Binder variants against 50S ribosomal protein L10

The target was archaeal 50S ribosomal protein L10: MLFIIEHLEPKLSEWLSIEYSNAARIVGKNNLMLTNVKKTKESQKIKRIAQVERRRVKELFNQKELIVLDPRARKKLSPADTRGKRAIVIGGILGGEPPLGRTRKLLTALLPRALARNLGKHQFAIDGAVYMAKRVLEGKRLEEVPVQLGLEIKISEVYSTFLPYAFPLVKGKPLVSSELFDYLKRN

The starting design was a 90-residue minibinder: GIIVTYGRYIIRITPKKETPELKRIYLRFIEELLEELEGEIDEKSEISGPLIVRFGDRVFVRNLRGVPIDIVFSKVRRFAEKVEEASKNH

The two are predicted to dock like this:
């Protein structure tokens, strides 16, 4: 099973790059493809961590072979959905998850023949969504994967940030990369 | 304290002191932060969510269309450092 992140932000920010790298760590470099990577400098960076394609996912795959993750989809992703599928497609949309419809407008609506599924009632960051999908491929129902709602990161005695999305729990700890912690603590 | 929200992101700044003089200083720093963030707006871009700053009974709201989250975090980080420094020096 291939994991596809379609690159949908105008620029590959450091935060977005950190999430792509963590996704690659979760599923393995050879099992992750970044699509819609138009800029040469971004492609060169992404090649170090994943397969990269300039073309959009709709130009590369038969849509009937695809699952697309969309929070507006009517049904939750289940292990049975993955039979006969070649890839799971996640939108490369960073932070402050847009109102319902941004994933649909930029990704799902372009894949009308793909199997659209959600990850339950909680929204995940890109790397969290990849992990949840991987667990479903391994035979878990979404309800069986423990998650934490939100994460407070204390940066100093007086300053903390709250990341509002769900975090899968791995060995009892929220799935968040050390690179993201370092990024948030810098400056 | 001071609470900054940007879309669903929440940033809390809790200085150790909030004397009347420090509150005026923090309000000035909030105004500076808002001006810096407004300078990053891209009117042609998709809305990234409203920025809301709460401090006491004061609420500041801005629509930061097109401002990337990493820029917001960077500028709020600097703002928090100014608040921390001021609270130590007064």
């Amino acid at each position: 099973m291939l994991f596809i992140i379609e690159h949908l932000e105008p620029k590959l920010s450091e935060w977005l790059s950190i999430e792509y790298s963590n996704a690659a760590r979760i599923v393995g470099k050879n099992n992750l493809m970044l699509t819609n990577v138009k800029k040469t400098k971004e492609s060169q960076k992404i090649k170090r961590i994943a397969q990269v394609e300039r073309r959009r996912v709709k130009e590369l795959f038969n849509q009937k072979e695809l699952i697309v993750l969309d929070p507006r989809a009517r049904k939750k992703l289940s292990p049975a959905d993955t039979r006969g599928k070649r890839a799971i497609v996640i939108g490369g949309i960073l932070g402050g998850e847009p109102p319902l419809g941004r994933t649909r407008k930029l990704l799902t609506a372009l894949l009308p023949r793909a199997l659209a599924r959600n990850l339950g009632k909680h929204q995940f960051a890109i790397d969290g969504a990849v992990y949840m999908a991987k667990r479903v491929l391994e035979g878990k129902r979404l309800e069986e994967v423990p998650v934490q709602l939100g994460l407070e990161i204390k940066i100093s005695e007086v300053y903390s940030t709250f990341l509002p999305y769900a975090f899968p729990l791995v060995k009892g700890k929220p799935l968040v990369s050390s690179e993201l912690f370092d990024y948030l603590k810098r400056n | 304290g001071i609470i900054v929200t940007y879309g669903r992101y929440i940033i809390r700044i809790t200085p150790k002191k909030e004397t009347p003089e420090l509150k005026r200083i923090y309000l000035r720093f909030i105004e500076e932060l808002l001006e810096e963030l407004e300078g990053e707006i891209d009117e042609k871009s998709e809305i990234s969510g409203p920025l809301i700053v709460r401090f006491g009974d004061r609420v500041f709201v801005r629509n930061l269309r097109g401002v990337p989250i990493d820029i917001v975090f960077s500028k709020v980080r600097r703002f928090a450092e100014k608040v921390e420094e001021a609270s130590k020096n007064h």

All structures and binding outcomes here were computed, not measured.

Step 1. R12L+A80Y, in the binder's second strand and second helix respectively, was predicted to impair binding relative to the parent, the best design so far. Binder R12 had made a backbone hydrogen bond with target S160, and A80 had rested against target Y159. The variant could not be placed reliably, and neither substitution could be blamed alone. The starting design remained the parent.

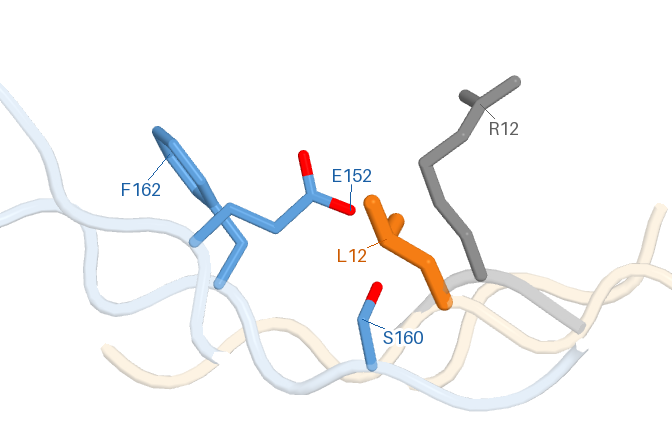
R12L near target E152, S160 and F162, with the old side chain gray, the new one orange and target residues blue. Only one of the repeated predictions is pictured each time, with dashes for its possible hydrogen bonds; the text follows the consensus of the predictions, so the two can differ.

Step 2. R77M+A80W, both in the binder's second helix, scored below the parent. R77 had touched target Y159 and N187 and hydrogen-bonded to the K185 backbone. Methionine cannot make that side-chain bond, and tryptophan might have crowded Y159, but without a dependable model both explanations stayed tentative.

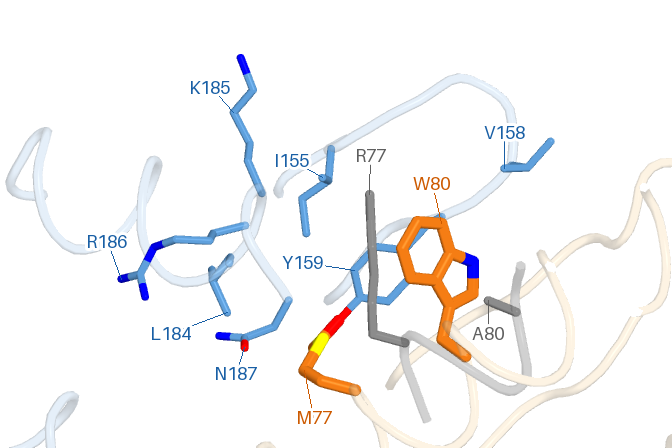
R77M+A80W with target residues including Y159, K185 and N187.

Step 3. A80P, in the same helix, was predicted to diminish binding. No trustworthy arrangement emerged to show what became of alanine's contact with target Y159. Proline lacks the backbone amide hydrogen that a helix relies on, so it may have distorted the binder itself.

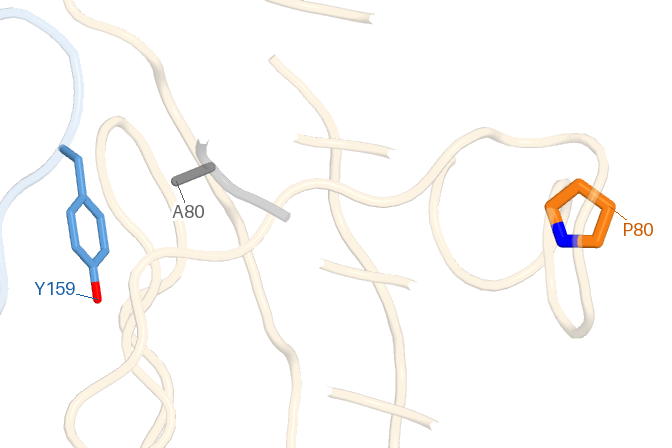
A80P beside target Y159, with the variant laid onto the parent's pose.

Step 4. R12T, in the binder's second strand, scored about level with the parent and was not kept. Threonine preserved the hydrogen bond to target S160. That bond joined the backbones of two strands, which probably explained why a very different side chain could serve.

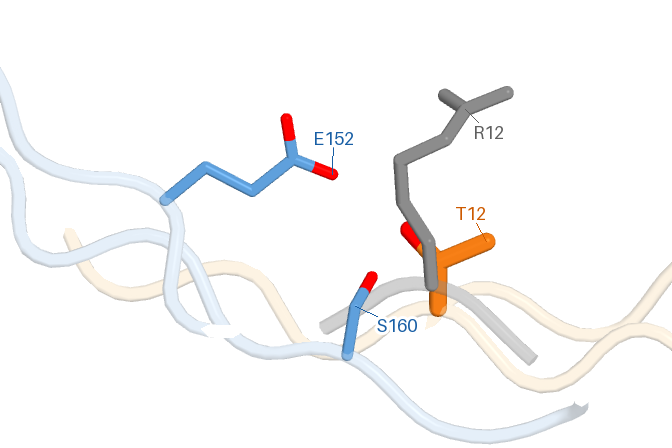
R12T beside target E152 and S160.

Step 5. With Y9D, in the same strand, the design scored below the parent. The tyrosine had lain against target W15, G95, G96, L163, P164 and Y165, and hydrogen-bonded to the G96 backbone. The variant's placement was uncertain, but a short, charged aspartate was plausibly a poor replacement for a ring on this largely nonpolar surface.

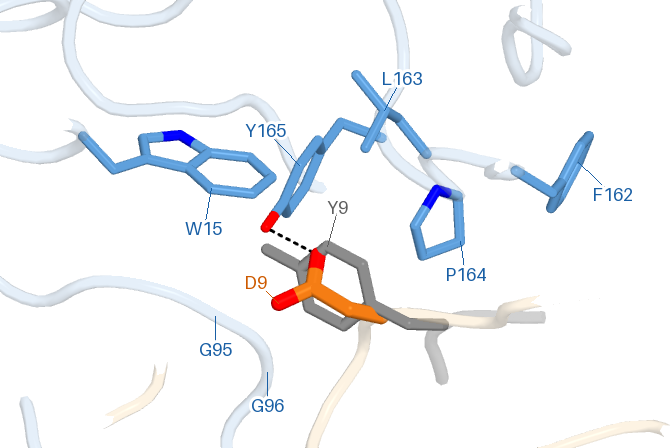
Y9D among target residues including W15, G96, L163 and Y165.

Step 6. R12I+P15M, in the second strand and the following loop, left predicted binding essentially unchanged. I12 retained the backbone bond to target S160, while M15 gave up proline's marginal contact with target V158. Elsewhere, binder G7 gained a backbone bond to target E97, binder I47 reached target P10, and I13 replaced I11 against target Y159. These shifts brought no net benefit, and the parent stayed.

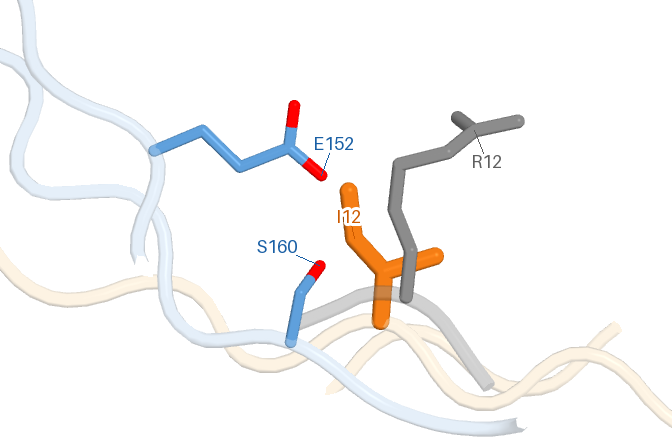
R12I beside target E152 and S160.

Step 7. T14M+A80M, in that loop and the second helix, was predicted to impair binding. Binder T14 had bonded backbone to backbone with target V158, next to the Y159 that A80 touched. The variant gave no reliable complex. Every replacement of A80 had accompanied a decline, suggesting that alanine suited the site, although only proline had been tested alone.

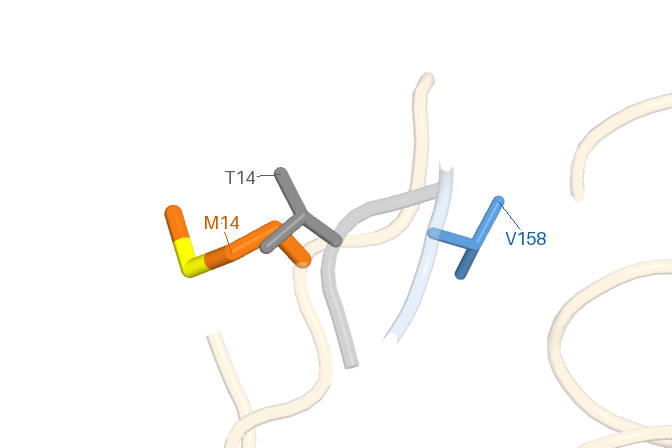
T14M beside target V158.

Step 8. I10F, in the binder's second strand, scored below the parent. Isoleucine had both paired with the backbone of target F162 and nestled against that residue. A rigid, larger ring may have disturbed the pairing despite also being hydrophobic, though the model was too uncertain to show this.

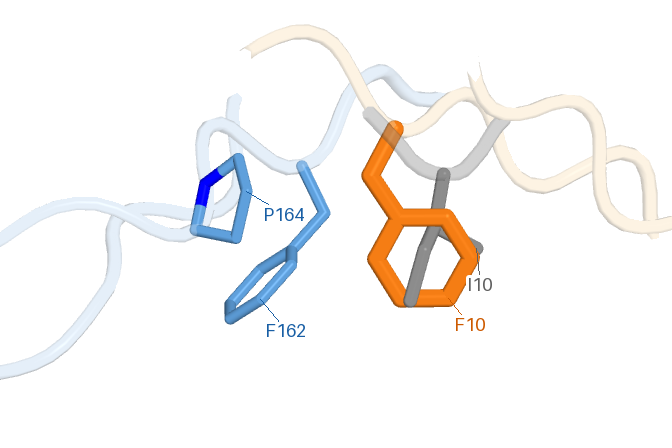
I10F beside target F162 and P164.

Step 9. F73Y, in the binder's second helix, was predicted to boost binding greatly, and the variant became the parent. The ring kept its contacts with target W15, T161 and L184, added Y183, and now hydrogen-bonded to T161 and the L184 backbone. Tyrosine differs from phenylalanine only by a hydroxyl, so the gain probably came from satisfying polar groups at the edge of a hydrophobic patch. Binder R8 also gained contacts with target W15 and L94 and a salt bridge with E19, while binder I11 and R77 lost their packing against target Y159 and N187, respectively.

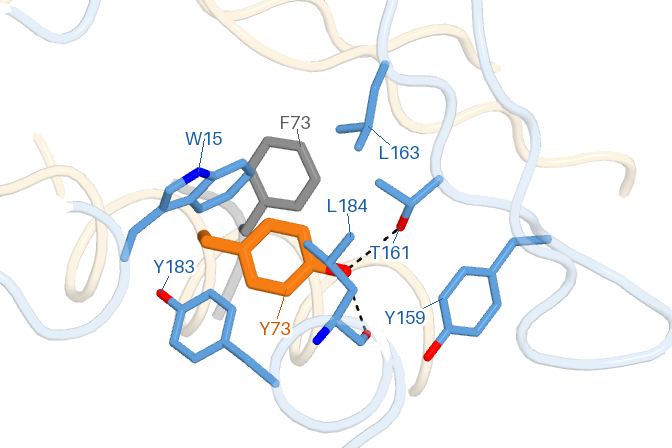
F73Y among target residues including W15, T161, Y183 and L184.

Step 10. T14N+K16P, both in the loop after the second strand, scored above the parent and was carried forward. N14 kept the backbone bond to target V158. P16 lost lysine's salt bridge with target E157 and only grazed V158, where lysine had packed. The contacts did not explain the gain. Proline might have stiffened the loop, but neither substitution was tested alone.

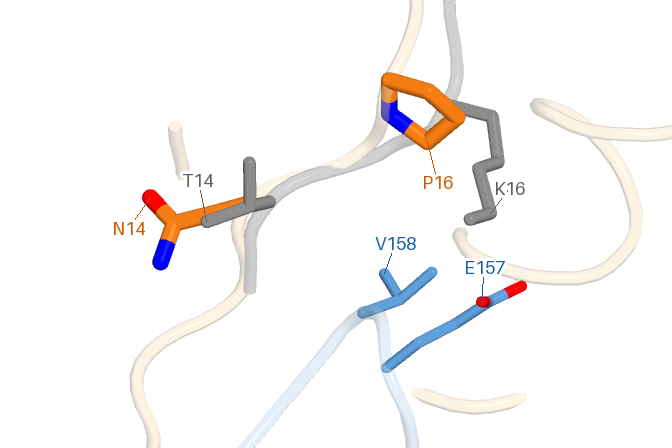
T14N+K16P beside target E157 and V158.

Step 11. E81D, in the binder's second helix, made little difference to predicted binding and was set aside. The shorter acid stayed against target Y159 and added a hydrogen bond to it. Such a bond must compete with bonds to water, which may be why it earned nothing evident.

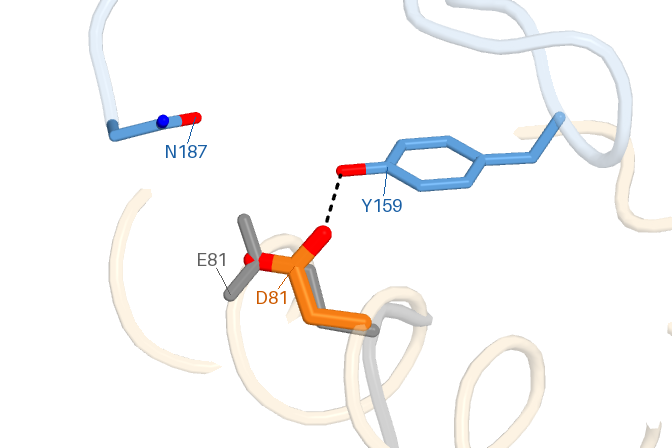
E81D beside target Y159 and N187.

Step 12. D70I, also in the second helix, was predicted to diminish binding sharply. The aspartate had touched target S13, E14 and Y183, hydrogen-bonding to Y183 and the backbones of E14 and W15. Isoleucine touched only target N187. Binder I69 and Y73 also lost contact with target W15, and I69 with L94, and new contacts from R8 and Y9 did not compensate. Aspartate probably capped the exposed amide groups at the start of a target helix, a role apparently worth the nearby negative charge of E14.

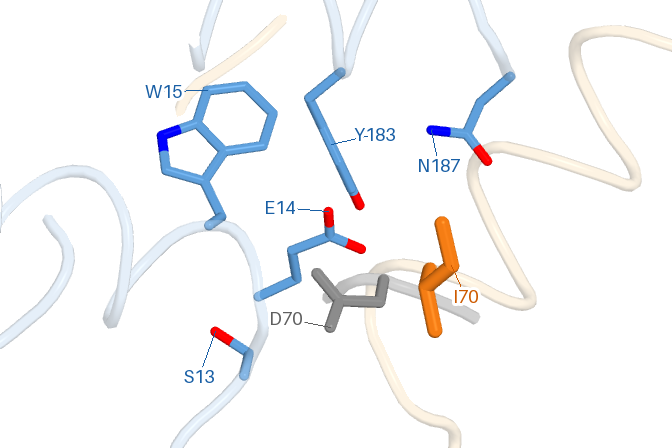
D70I with target S13, E14, W15, Y183 and N187.

Step 13. Y9F+G49V, in the binder's second and third strands, was predicted to improve binding and gave the next parent. By then Y9 packed only against target W15, and phenylalanine did the same, suggesting that the hydroxyl was dispensable. V49 brushed target L100 and R102, where glycine had brushed only L100. Binder I47 and P50 gained contacts with target P10 and L100, respectively, and binder R78 bonded to the target N187 backbone. The benefit may have lain in these wider adjustments and could not be assigned to either substitution.

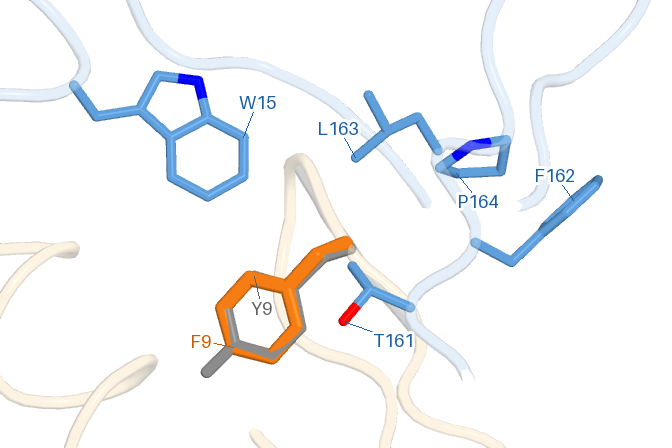
Y9F with target residues including W15, L163 and P164.

Step 14. D70A+R78P, both in the second helix, scored far below the parent. A70 touched target W15 and L94 but made none of aspartate's hydrogen bonds, and P78 lost the bond to target N187. The binder shifted: T5 and G7 let go of target E97, while R8 left target W15 for E97 and P164. The result echoed step 12, although proline could also have disrupted the helix.

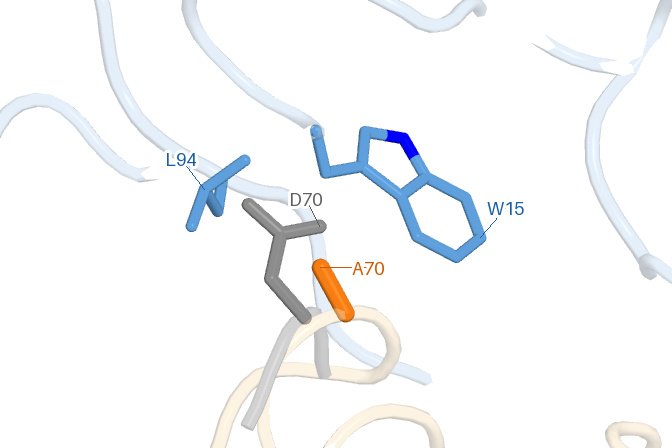
D70A near target W15 and L94, with the parent laid onto the new pose.

Step 15. With R12K+K88R, in the second strand and second helix, predicted binding held roughly steady, and the parent was retained. K12 kept arginine's backbone bond to target S160 and its contact with F162, again suggesting a tolerant position. R88 lost only a faint contact with target V158, while binder V49 settled against target L100.

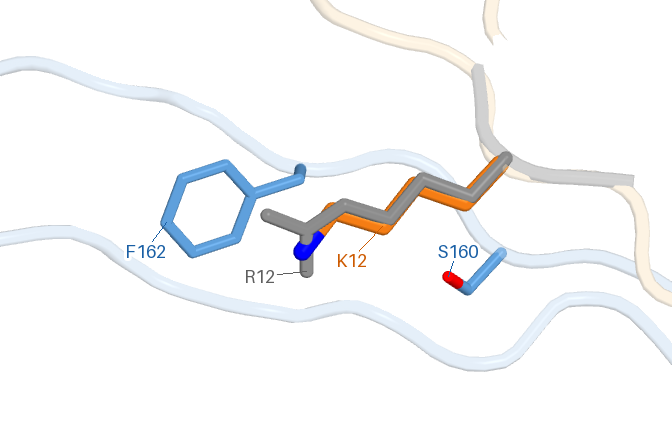
R12K beside target S160 and F162.

Step 16. I13M+R77Y, again in the second strand and second helix, scored on a par with the parent and was not adopted. M13 stayed against target Y159. Y77 kept the bond to the target K185 backbone and added contact with I155, but lost arginine's hydrogen bonds to Y159, L184 and N187. Binder R78 also lost its bond to N187, and E84 replaced E81 against Y159. Added packing may have offset the missing polar contacts.

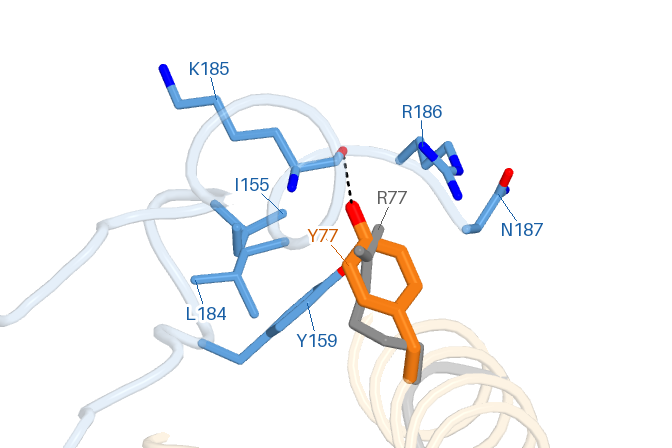
R77Y among target residues including I155, Y159, K185 and N187.

The best design overall came from step 13, carried Y9F+T14N+K16P+G49V+F73Y and scored far above the start, with a confidently modelled interface.

Its sequence was: GIIVTYGRFIIRINPPKETPELKRIYLRFIEELLEELEGEIDEKSEISVPLIVRFGDRVFVRNLRGVPIDIVYSKVRRFAEKVEEASKNH

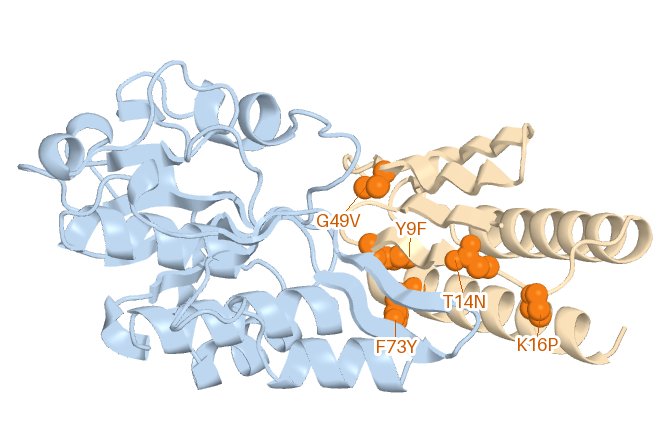
The whole final complex, with the target pale blue, the binder pale orange and side chains that differ from the start as orange spheres.

The predictions favored a binder that paired with the target's strand, joining the backbones of binder positions 10, 12 and 14 to target F162, S160 and V158. Position 12 tolerated threonine, isoleucine and lysine, whereas position 10 preferred isoleucine to phenylalanine. Around target W15, the favored design placed an aromatic ring at binder position 9, isoleucine at 69, and an arginine at 8 that reached target E19.

On the binder's second helix, the models favored tyrosine at 73, combining ring packing with hydrogen bonds, and aspartate at 70, bonded to the target E14 and W15 backbones. Position 77 accommodated arginine or, alongside I13M, tyrosine, while alanine remained the best option tried at 80. The predictions argued against a nonpolar residue at 70, aspartate at 9, proline within this helix and, less certainly, bulk at 80.